Scientist: The target is peptide-methionine (S)-S-oxide reductase from Bacteroidota: MGYSTVLFQNKKYGVTRTDFNEGRSTKVYAEALGGNDYISFNFYISEKGGQLRPCEMPRDKVIDFLNNYMPI

The starting nanobody, numbered sequentially along its chain, is: QWQLVESGGGLVQAGGSLRLSCTASGFTVSTNSNAWYRQTAGNEREWVAFILRGGLQNYAKSVKGRFTISRDNAKNTVYLQMNSLKPEDTAVYYCATEDGRESPLGNFDYWGQGTPVTVSS

Predicted structure:
């Protein structure tokens, strides 16, 4: 579990990470520090693979965040 | 075309260390999710560690604190550093990756052939 700050699309986001199920499940919630945007998803791992599950938002938005954020 | 090749396995005494390597061709490891699994005879594969796009990573409880997943983007290689090895870590270790996006069933698309690790007491 943890909190960090990242840069994404020229905005700062506060990112909260919570792990469950002995590490098999991870929830990430990133909120723009200006308060007008967020990225929210779960990641699940199984014996055959992994699943990225956006929380009420487009998958492409989550993938864009994962590919392009910069830790600060 | 995609290819994953594992190396670095072998026989080691309990308490010892090994570093497994998984070298990819046909894609870039930093833009994909990667994982290590292991399997003993007669059992289902067990997840060991993952690293997501962007570097988020986690570990199975049984290896947390002893194993470290990492990537070397210049070598297009994913590593598993295994320290403080126990006989219970004896298994065939597999690396796996997605094909640029998750499959509809949540399966990884590509797997290596595996590298055996034996930890003697």
């Amino acid at each position: 579990m943890g909190y960090s700050t990242v840069l994404f699309q020229n905005k700062k986001y506060g990112v909260t990470r919570t792990d469950f199920n002995e590490g098999r499940s991870t929830k990430v919630y990133a909120e723009a520090l200006g308060g007008n945007d967020y990225i929210s998803f779960n990641f699940y791992i199984s014996e055959k693979g992994g699943q990225l599950r956006p929380c009420e938002m487009p998958r492409d938005k989550v993938i864009d965040f994962l590919n392009n954020y910069m830790p600060i | 075309q995609w290819q994953l090749v594992e190396s670095g396995g072998g026989l080691v005494q309990a308490g010892g260390s090994l570093r497994l390597s998984c070298t990819a061709s046909g894609f870039t490891v930093s833009t994909n999710s990667n994982a290590w699994y292991r399997q003993t005879a007669g059992n289902e594969r067990e997840w060991v560690a993952f690293i997501l796009r962007g570097g988020l990573q986690n570990y199975a409880k049984s290896v947390k604190g002893r194993f470290t997943i990492s990537r070397d983007n210049a070598k297009n290689t994913v590593y598993l550093q295994m320290n403080s090895l126990k006989p219970e870590d004896t298994a065939v270790y597999y690396c796996a990756t997605e094909d640029g996006r998750e499959s509809p069933l949540g399966n990884f698309d590509y797997w290596g052939q595996g590298t055996p690790v034996t930890v003697s007491s």

Colleague: Every structure and outcome here is a computed prediction, with no laboratory measurement behind it.

Scientist: What happens with leucine in place of the binder's Asn58?

Colleague: This CDR2 asparagine hydrogen-bonds to target Asp19 and rests against Gly23. Predicted affinity falls sharply, and no reliable pose emerges. Leucine is similar in size but has no polar group, so it probably leaves the aspartate without a partner.

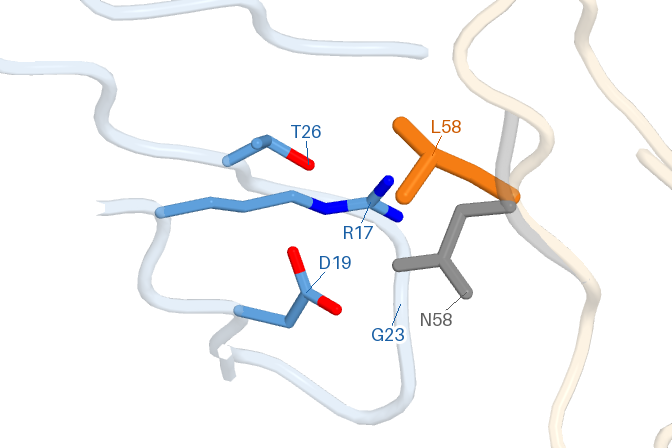
Leucine (orange) in place of Asn58 (gray) is overlaid on the earlier pose, with target Arg17, Asp19, Gly23 and Thr26 in blue. The close-ups each come from a single predicted structure, whose polar contacts are dashed; only those that persist from model to model count as bonds in the text.

Scientist: And alanine in place of Gly54, with asparagine in place of Leu56?

Colleague: Both are in CDR2, where the Gly54 backbone hydrogen-bonds to target Tyr69 and Leu56 lies against target Arg17. The pair brings a large fall in predicted affinity and an uncertain pose. Asparagine may suit the arginine's hydrocarbon stretch poorly, but either mutation could be responsible.

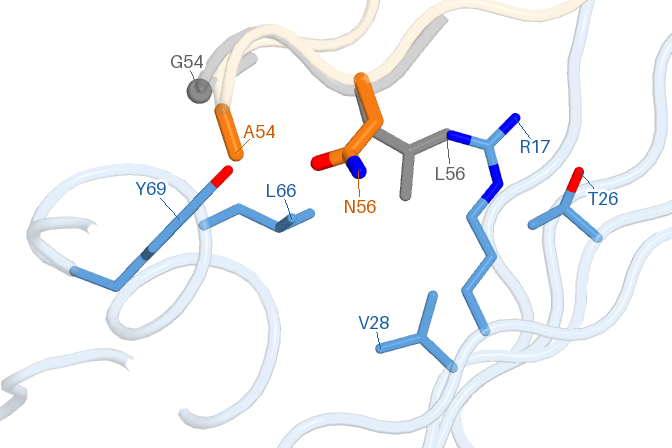
Alanine in place of Gly54 and asparagine in place of Leu56 are overlaid near target Arg17, Thr26 and Tyr69.

Scientist: What about histidine in place of Gly54, alone?

Colleague: That adds a polar ring where only the backbone engages target Tyr69. Predicted affinity falls steeply. The model cannot place this binder with confidence, so the contacts offer no explanation.

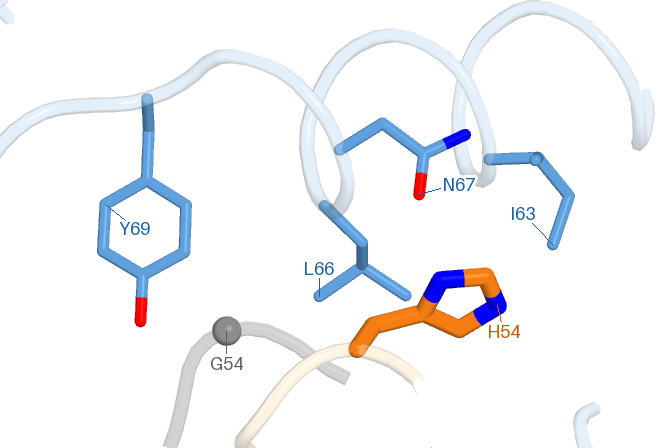
Histidine in place of Gly54 appears with target Ile63, Leu66, Asn67 and Tyr69.

Scientist: Take tyrosine in place of Asn58, plus histidine in place of Glu102.

Colleague: Asn58 bonds to target Asp19, while Glu102 in CDR3 forms a salt bridge with target Arg59. Here predicted affinity falls far, without a dependable pose. Both polar pairings may be disrupted, though their costs cannot be separated.

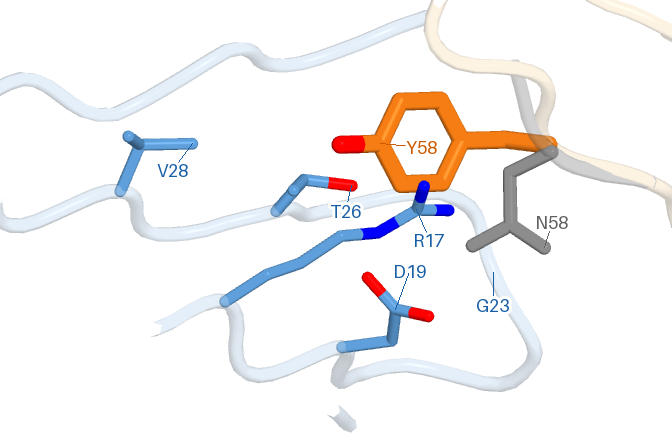
Tyrosine in place of Asn58 is superimposed near target Arg17, Asp19 and Gly23.

Scientist: How does glutamine in place of Leu56 fare?

Colleague: Replacing the leucine that leans on target Arg17 makes predicted affinity fall heavily, and the pose is unresolved. Arginine is charged at its tip but has a nonpolar stem, which leucine's branched shape plausibly covers better than an amide does.

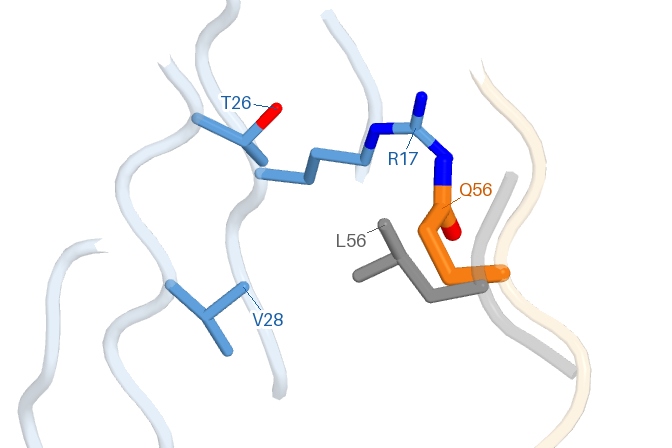
Glutamine in place of Leu56 is overlaid beside target Arg17, Thr26 and Val28.

Scientist: Suppose CDR3 has arginine in place of Glu102 and leucine in place of Asn107.

Colleague: Glu102 pairs with target Arg59, whereas Asn107 only grazes target Lys48 and Gly49. The fall in predicted affinity is large, with no trustworthy structure. Swapping a negative charge for a positive one could hurt near Arg59, but the leucine may contribute too.

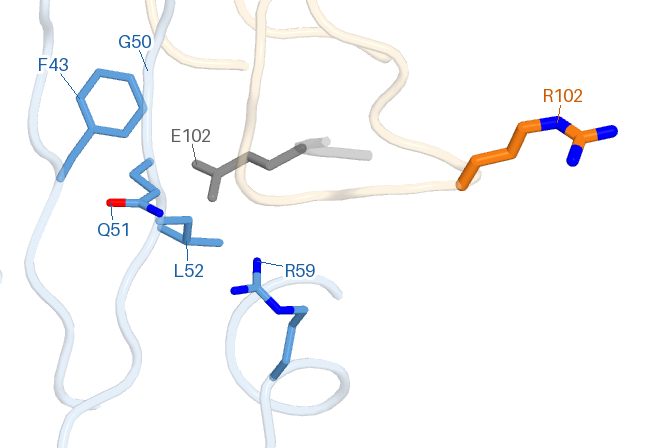
Arginine in place of Glu102 is superimposed near target Gln51, Leu52 and Arg59.

Scientist: What does glycine in place of Phe108 do?

Colleague: This CDR3 residue sits against target Ile45 and Gly49, and its backbone bonds to that of target Lys48. Predicted affinity falls markedly, leaving the pose in doubt. Glycine removes the ring and loosens the chain, probably sacrificing both hydrophobic contact and support for the backbone bond.

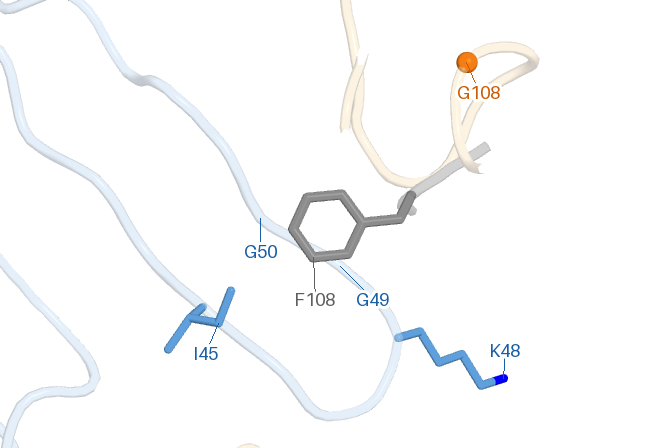
Glycine in place of Phe108 is overlaid beside target Ile45, Lys48 and Gly49.

Scientist: And glycine in place of the binder's Leu52?

Colleague: That CDR2 leucine touches target Phe43. Without it, predicted affinity falls a long way and no convincing complex forms in the model. The likely cost is an uncovered aromatic surface, since glycine has no side chain to offer.

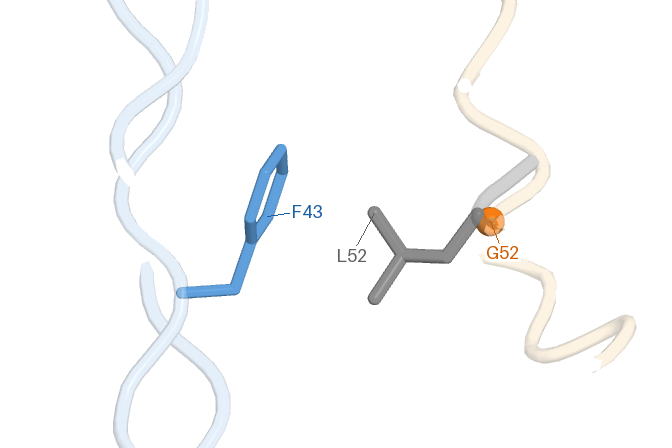
Glycine in place of binder Leu52 is superimposed next to target Phe43.

Scientist: Consider serine in place of Gly54 with proline in place of Asn107.

Colleague: Gly54 has its backbone bond to target Tyr69, and Asn107 skims target Lys48 and Gly49. Predicted affinity falls sharply, with no settled pose. Proline might distort CDR3 between Gly106 and Phe108, which both bond to the target's backbone, but serine cannot be cleared of blame.

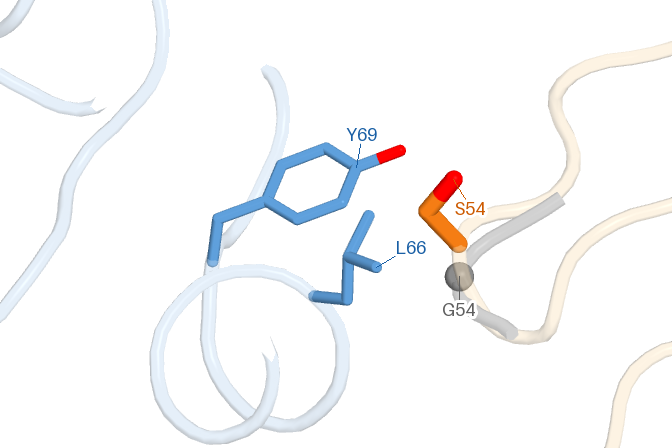
Serine in place of Gly54 is overlaid near target Leu66 and Tyr69.

Scientist: What about phenylalanine in place of Asn58?

Colleague: The partner of target Asp19 becomes an aromatic ring. Predicted affinity falls, though less severely than with leucine, and the placement is uncertain. Neither side chain can hydrogen-bond, and the tyrosine variant also loses, suggesting that a compact polar group suits this spot.

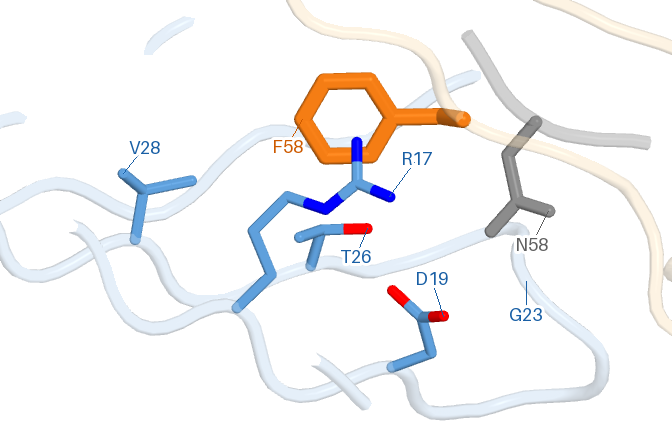
Phenylalanine in place of Asn58 appears with target Arg17, Asp19 and Gly23.

Scientist: How about tyrosine in place of Phe50 and isoleucine in place of Leu56?

Colleague: Phe50 in CDR2 covers target Phe43 and Ile45, and Leu56 meets target Arg17. There is a clear fall in predicted affinity, and the pose is unreliable. An added hydroxyl and a shifted branch are modest changes, so at least one site seems sensitive to exact fit.

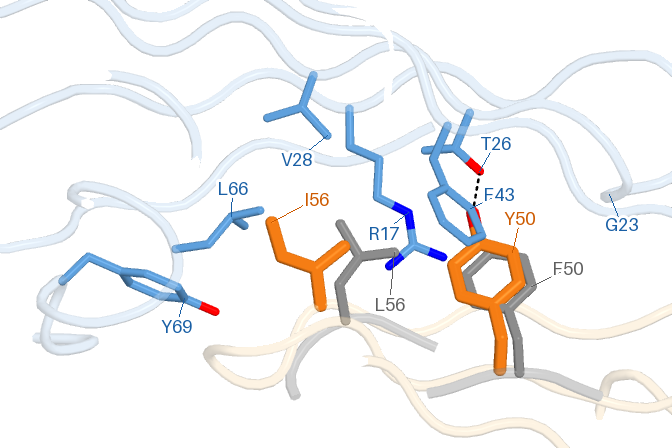
Tyrosine in place of Phe50 and isoleucine in place of Leu56 are shown with target Arg17, Thr26 and Phe43.

Scientist: And arginine in place of Phe50, with valine in place of binder Leu52?

Colleague: Both original residues contact target Phe43, and Phe50 also reaches Ile45. Predicted affinity falls steeply, with no credible pose. A charge on this hydrophobic patch, a shorter neighbour, or both could account for it. The starting design remains the current lead.

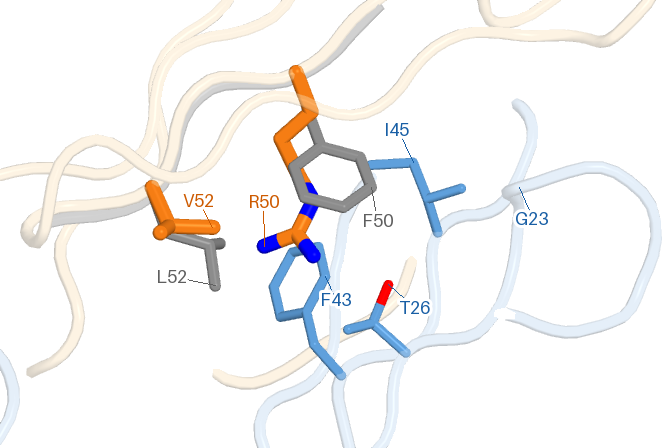
Arginine in place of Phe50 and valine in place of binder Leu52 are overlaid near target Phe43 and Ile45.

Scientist: What happens with tryptophan in place of Gly54?

Colleague: Glycine offers just its backbone bond to target Tyr69. Predicted affinity rises, and this variant becomes the current lead. Trp54 keeps that bond, nestles against target Leu52, Ile63 and Leu66, and hydrogen-bonds to target Asn67. Its broad ring probably spans a hydrophobic surface that alanine, serine and histidine cannot cover.

Elsewhere, binder Arg45 gains a bond to the backbone of target Glu47, and binder Asn107 settles against target Lys48. The salt bridge from Glu102 to target Arg59 disappears, so it seems dispensable in this setting.

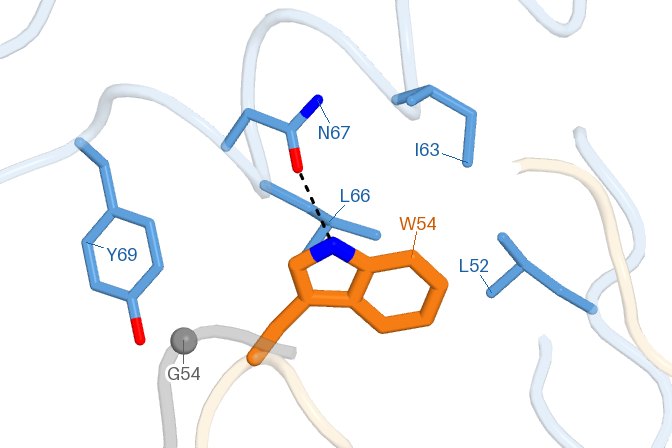
Tryptophan in place of Gly54 is shown with target Leu52, Ile63, Leu66, Asn67 and Tyr69.

Scientist: Keeping Trp54, what about glycine in place of Ser103 and arginine in place of Leu105?

Colleague: In CDR3, Ser103 has no consistent target contact and Leu105 only brushes target Gly50. With both changed, predicted affinity rises, and they join the current lead. Gly103 lightly touches target Leu52, Arg59 and Ile63, while Arg105 lies against Arg59 despite their like charges.

Binder Pro104 now contacts target Phe43, the Glu102 backbone bonds to target Arg59, and binder Lys61 forms a salt bridge with target Glu22. Trp54 loses its bond to target Tyr69, and binder Asn107 and Trp111 ease away from target Lys48. The loop may be seating itself better, but neither mutation can take sole credit.

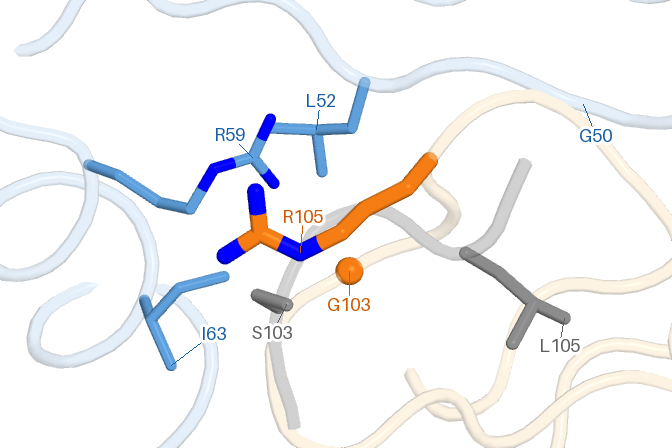
Glycine in place of Ser103 and arginine in place of Leu105 appear with target Gly50, Leu52, Arg59 and Ile63.

Scientist: Now take histidine in place of Asn107 and aspartate in place of Phe108.

Colleague: Asn107 sits at the fringe of target Lys48, Gly49 and Gly50. Phe108 covers target Ile45 and Gly49 and bonds to the Lys48 backbone. Predicted affinity falls far below the current lead's, without a firm pose. Losing the ring is the likelier cause, given the glycine result at 108, although histidine's share is unknown.

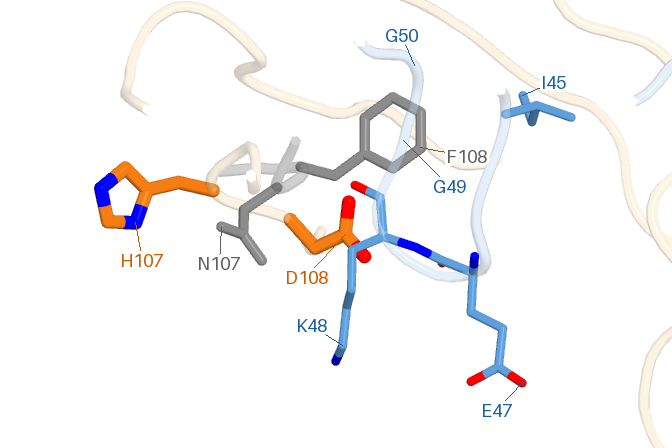
Histidine in place of Asn107 and aspartate in place of Phe108 are shown with target Ile45, Lys48 and Gly49.

Scientist: What of asparagine in place of Trp54, with proline in place of Asn107?

Colleague: Trp54 engages target Leu52, Ile63, Leu66 and Asn67, while Asn107 makes only glancing contact. A large fall in predicted affinity follows, and the binder's position becomes unclear. Asparagine presumably cannot replace the ring's hydrophobic surface, and proline may also strain CDR3.

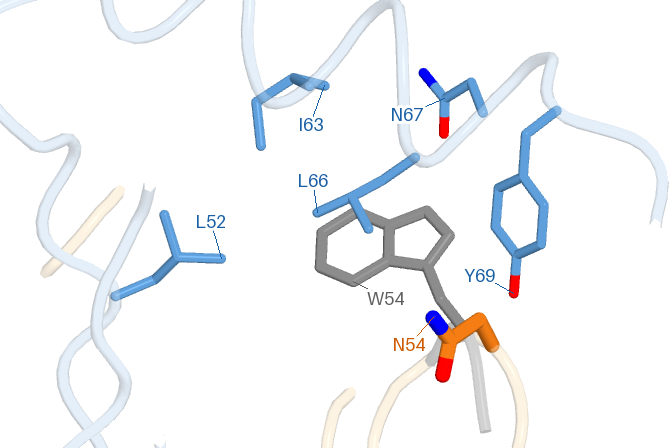
Asparagine in place of Trp54 is superimposed near target Leu52, Ile63, Leu66 and Asn67.

Scientist: And threonine in place of Gln57, with leucine in place of Arg105?

Colleague: Gln57 in CDR2 bonds through its backbone to target Arg17, and Arg105 rests on target Arg59. Predicted affinity falls, so the current lead stands. Thr57 retains the bond, while Leu105 touches target Leu52 and pairs backbones with target Gly50.

Binder Asn107 and Phe108 gain contact with target Lys48, and Asn58 bonds to the backbone of target Gly23. However, binder Leu56, Lys61 and Glu102 lose, respectively, packing with target Thr26, the salt bridge to Glu22 and the bond to Arg59. These losses may outweigh the gains, with either mutation responsible.

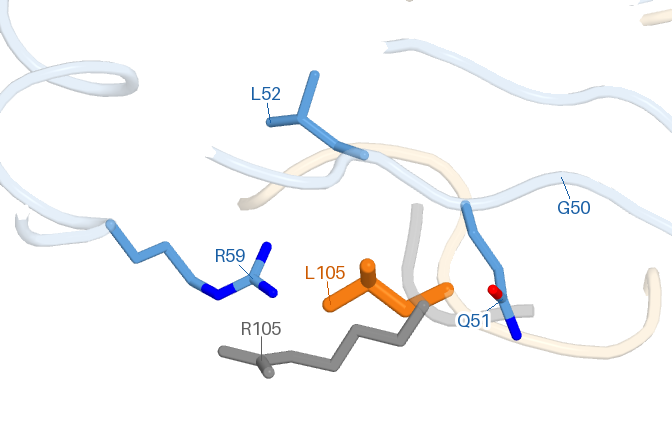
Leucine in place of Arg105 appears with target Gly50, Gln51, Leu52 and Arg59.

Scientist: How does leucine in place of Pro104 fare?

Colleague: This CDR3 proline contacts target Phe43 and Gly50 and shares a backbone hydrogen bond with target Leu52. The result is a rise in predicted affinity, and the mutation is kept. Leu104 preserves those contacts and also presses against target Leu52, though the Glu102 backbone bond to target Arg59 goes. Leucine's longer reach probably fills the hydrophobic patch more completely.

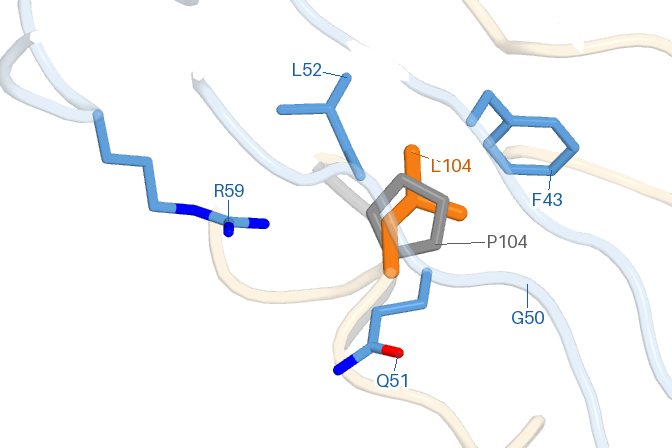
Leucine in place of Pro104 is shown with target Phe43, Gly50, Leu52 and Arg59.

Scientist: Which variant is best overall?

Colleague: The one carrying Trp54, Gly103, Leu104 and Arg105. Its modelled interface is confident, and its predicted affinity is far above the start's: QWQLVESGGGLVQAGGSLRLSCTASGFTVSTNSNAWYRQTAGNEREWVAFILRWGLQNYAKSVKGRFTISRDNAKNTVYLQMNSLKPEDTAVYYCATEDGREGLRGNFDYWGQGTPVTVSS

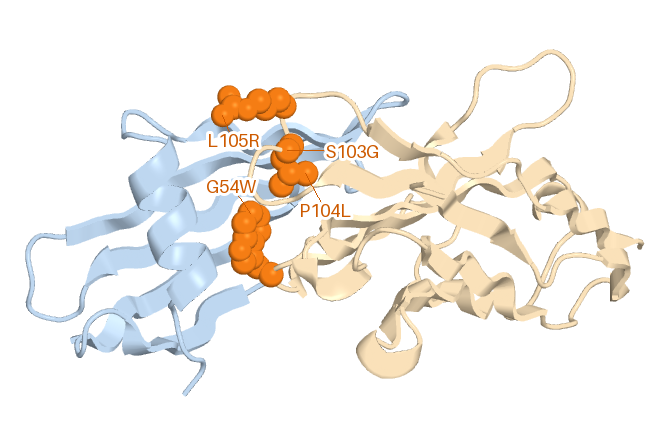
The whole final complex shows the target in pale blue, the binder in pale orange, and side chains that differ from the start as orange spheres.

Scientist: So what does this target want from a binder?

Colleague: The predictions favor well-fitted hydrophobic side chains. Binder Trp54 covers target Leu52 and the helix bearing Ile63 and Leu66. Binder Phe50, Leu52, Leu104 and Phe108 cover the target strand carrying Phe43 and Ile45, helped by framework Trp47. Around that core, they favor leucine at 56 against target Arg17 and a small hydrogen-bonding side chain, asparagine, at 58 facing target Asp19. CDR3 does best pairing its backbone with target Lys48, Gly50 and Leu52, with Gly103 and Arg105 supported only as a combination.

They argue against stripping the side chain from binder position 52 or 108, a nonpolar residue at 58, an amide at 56 and histidine at 54. Charge at 50 or 108, a positive charge at 102 and proline at 107 also look risky, though that evidence comes only from paired mutations.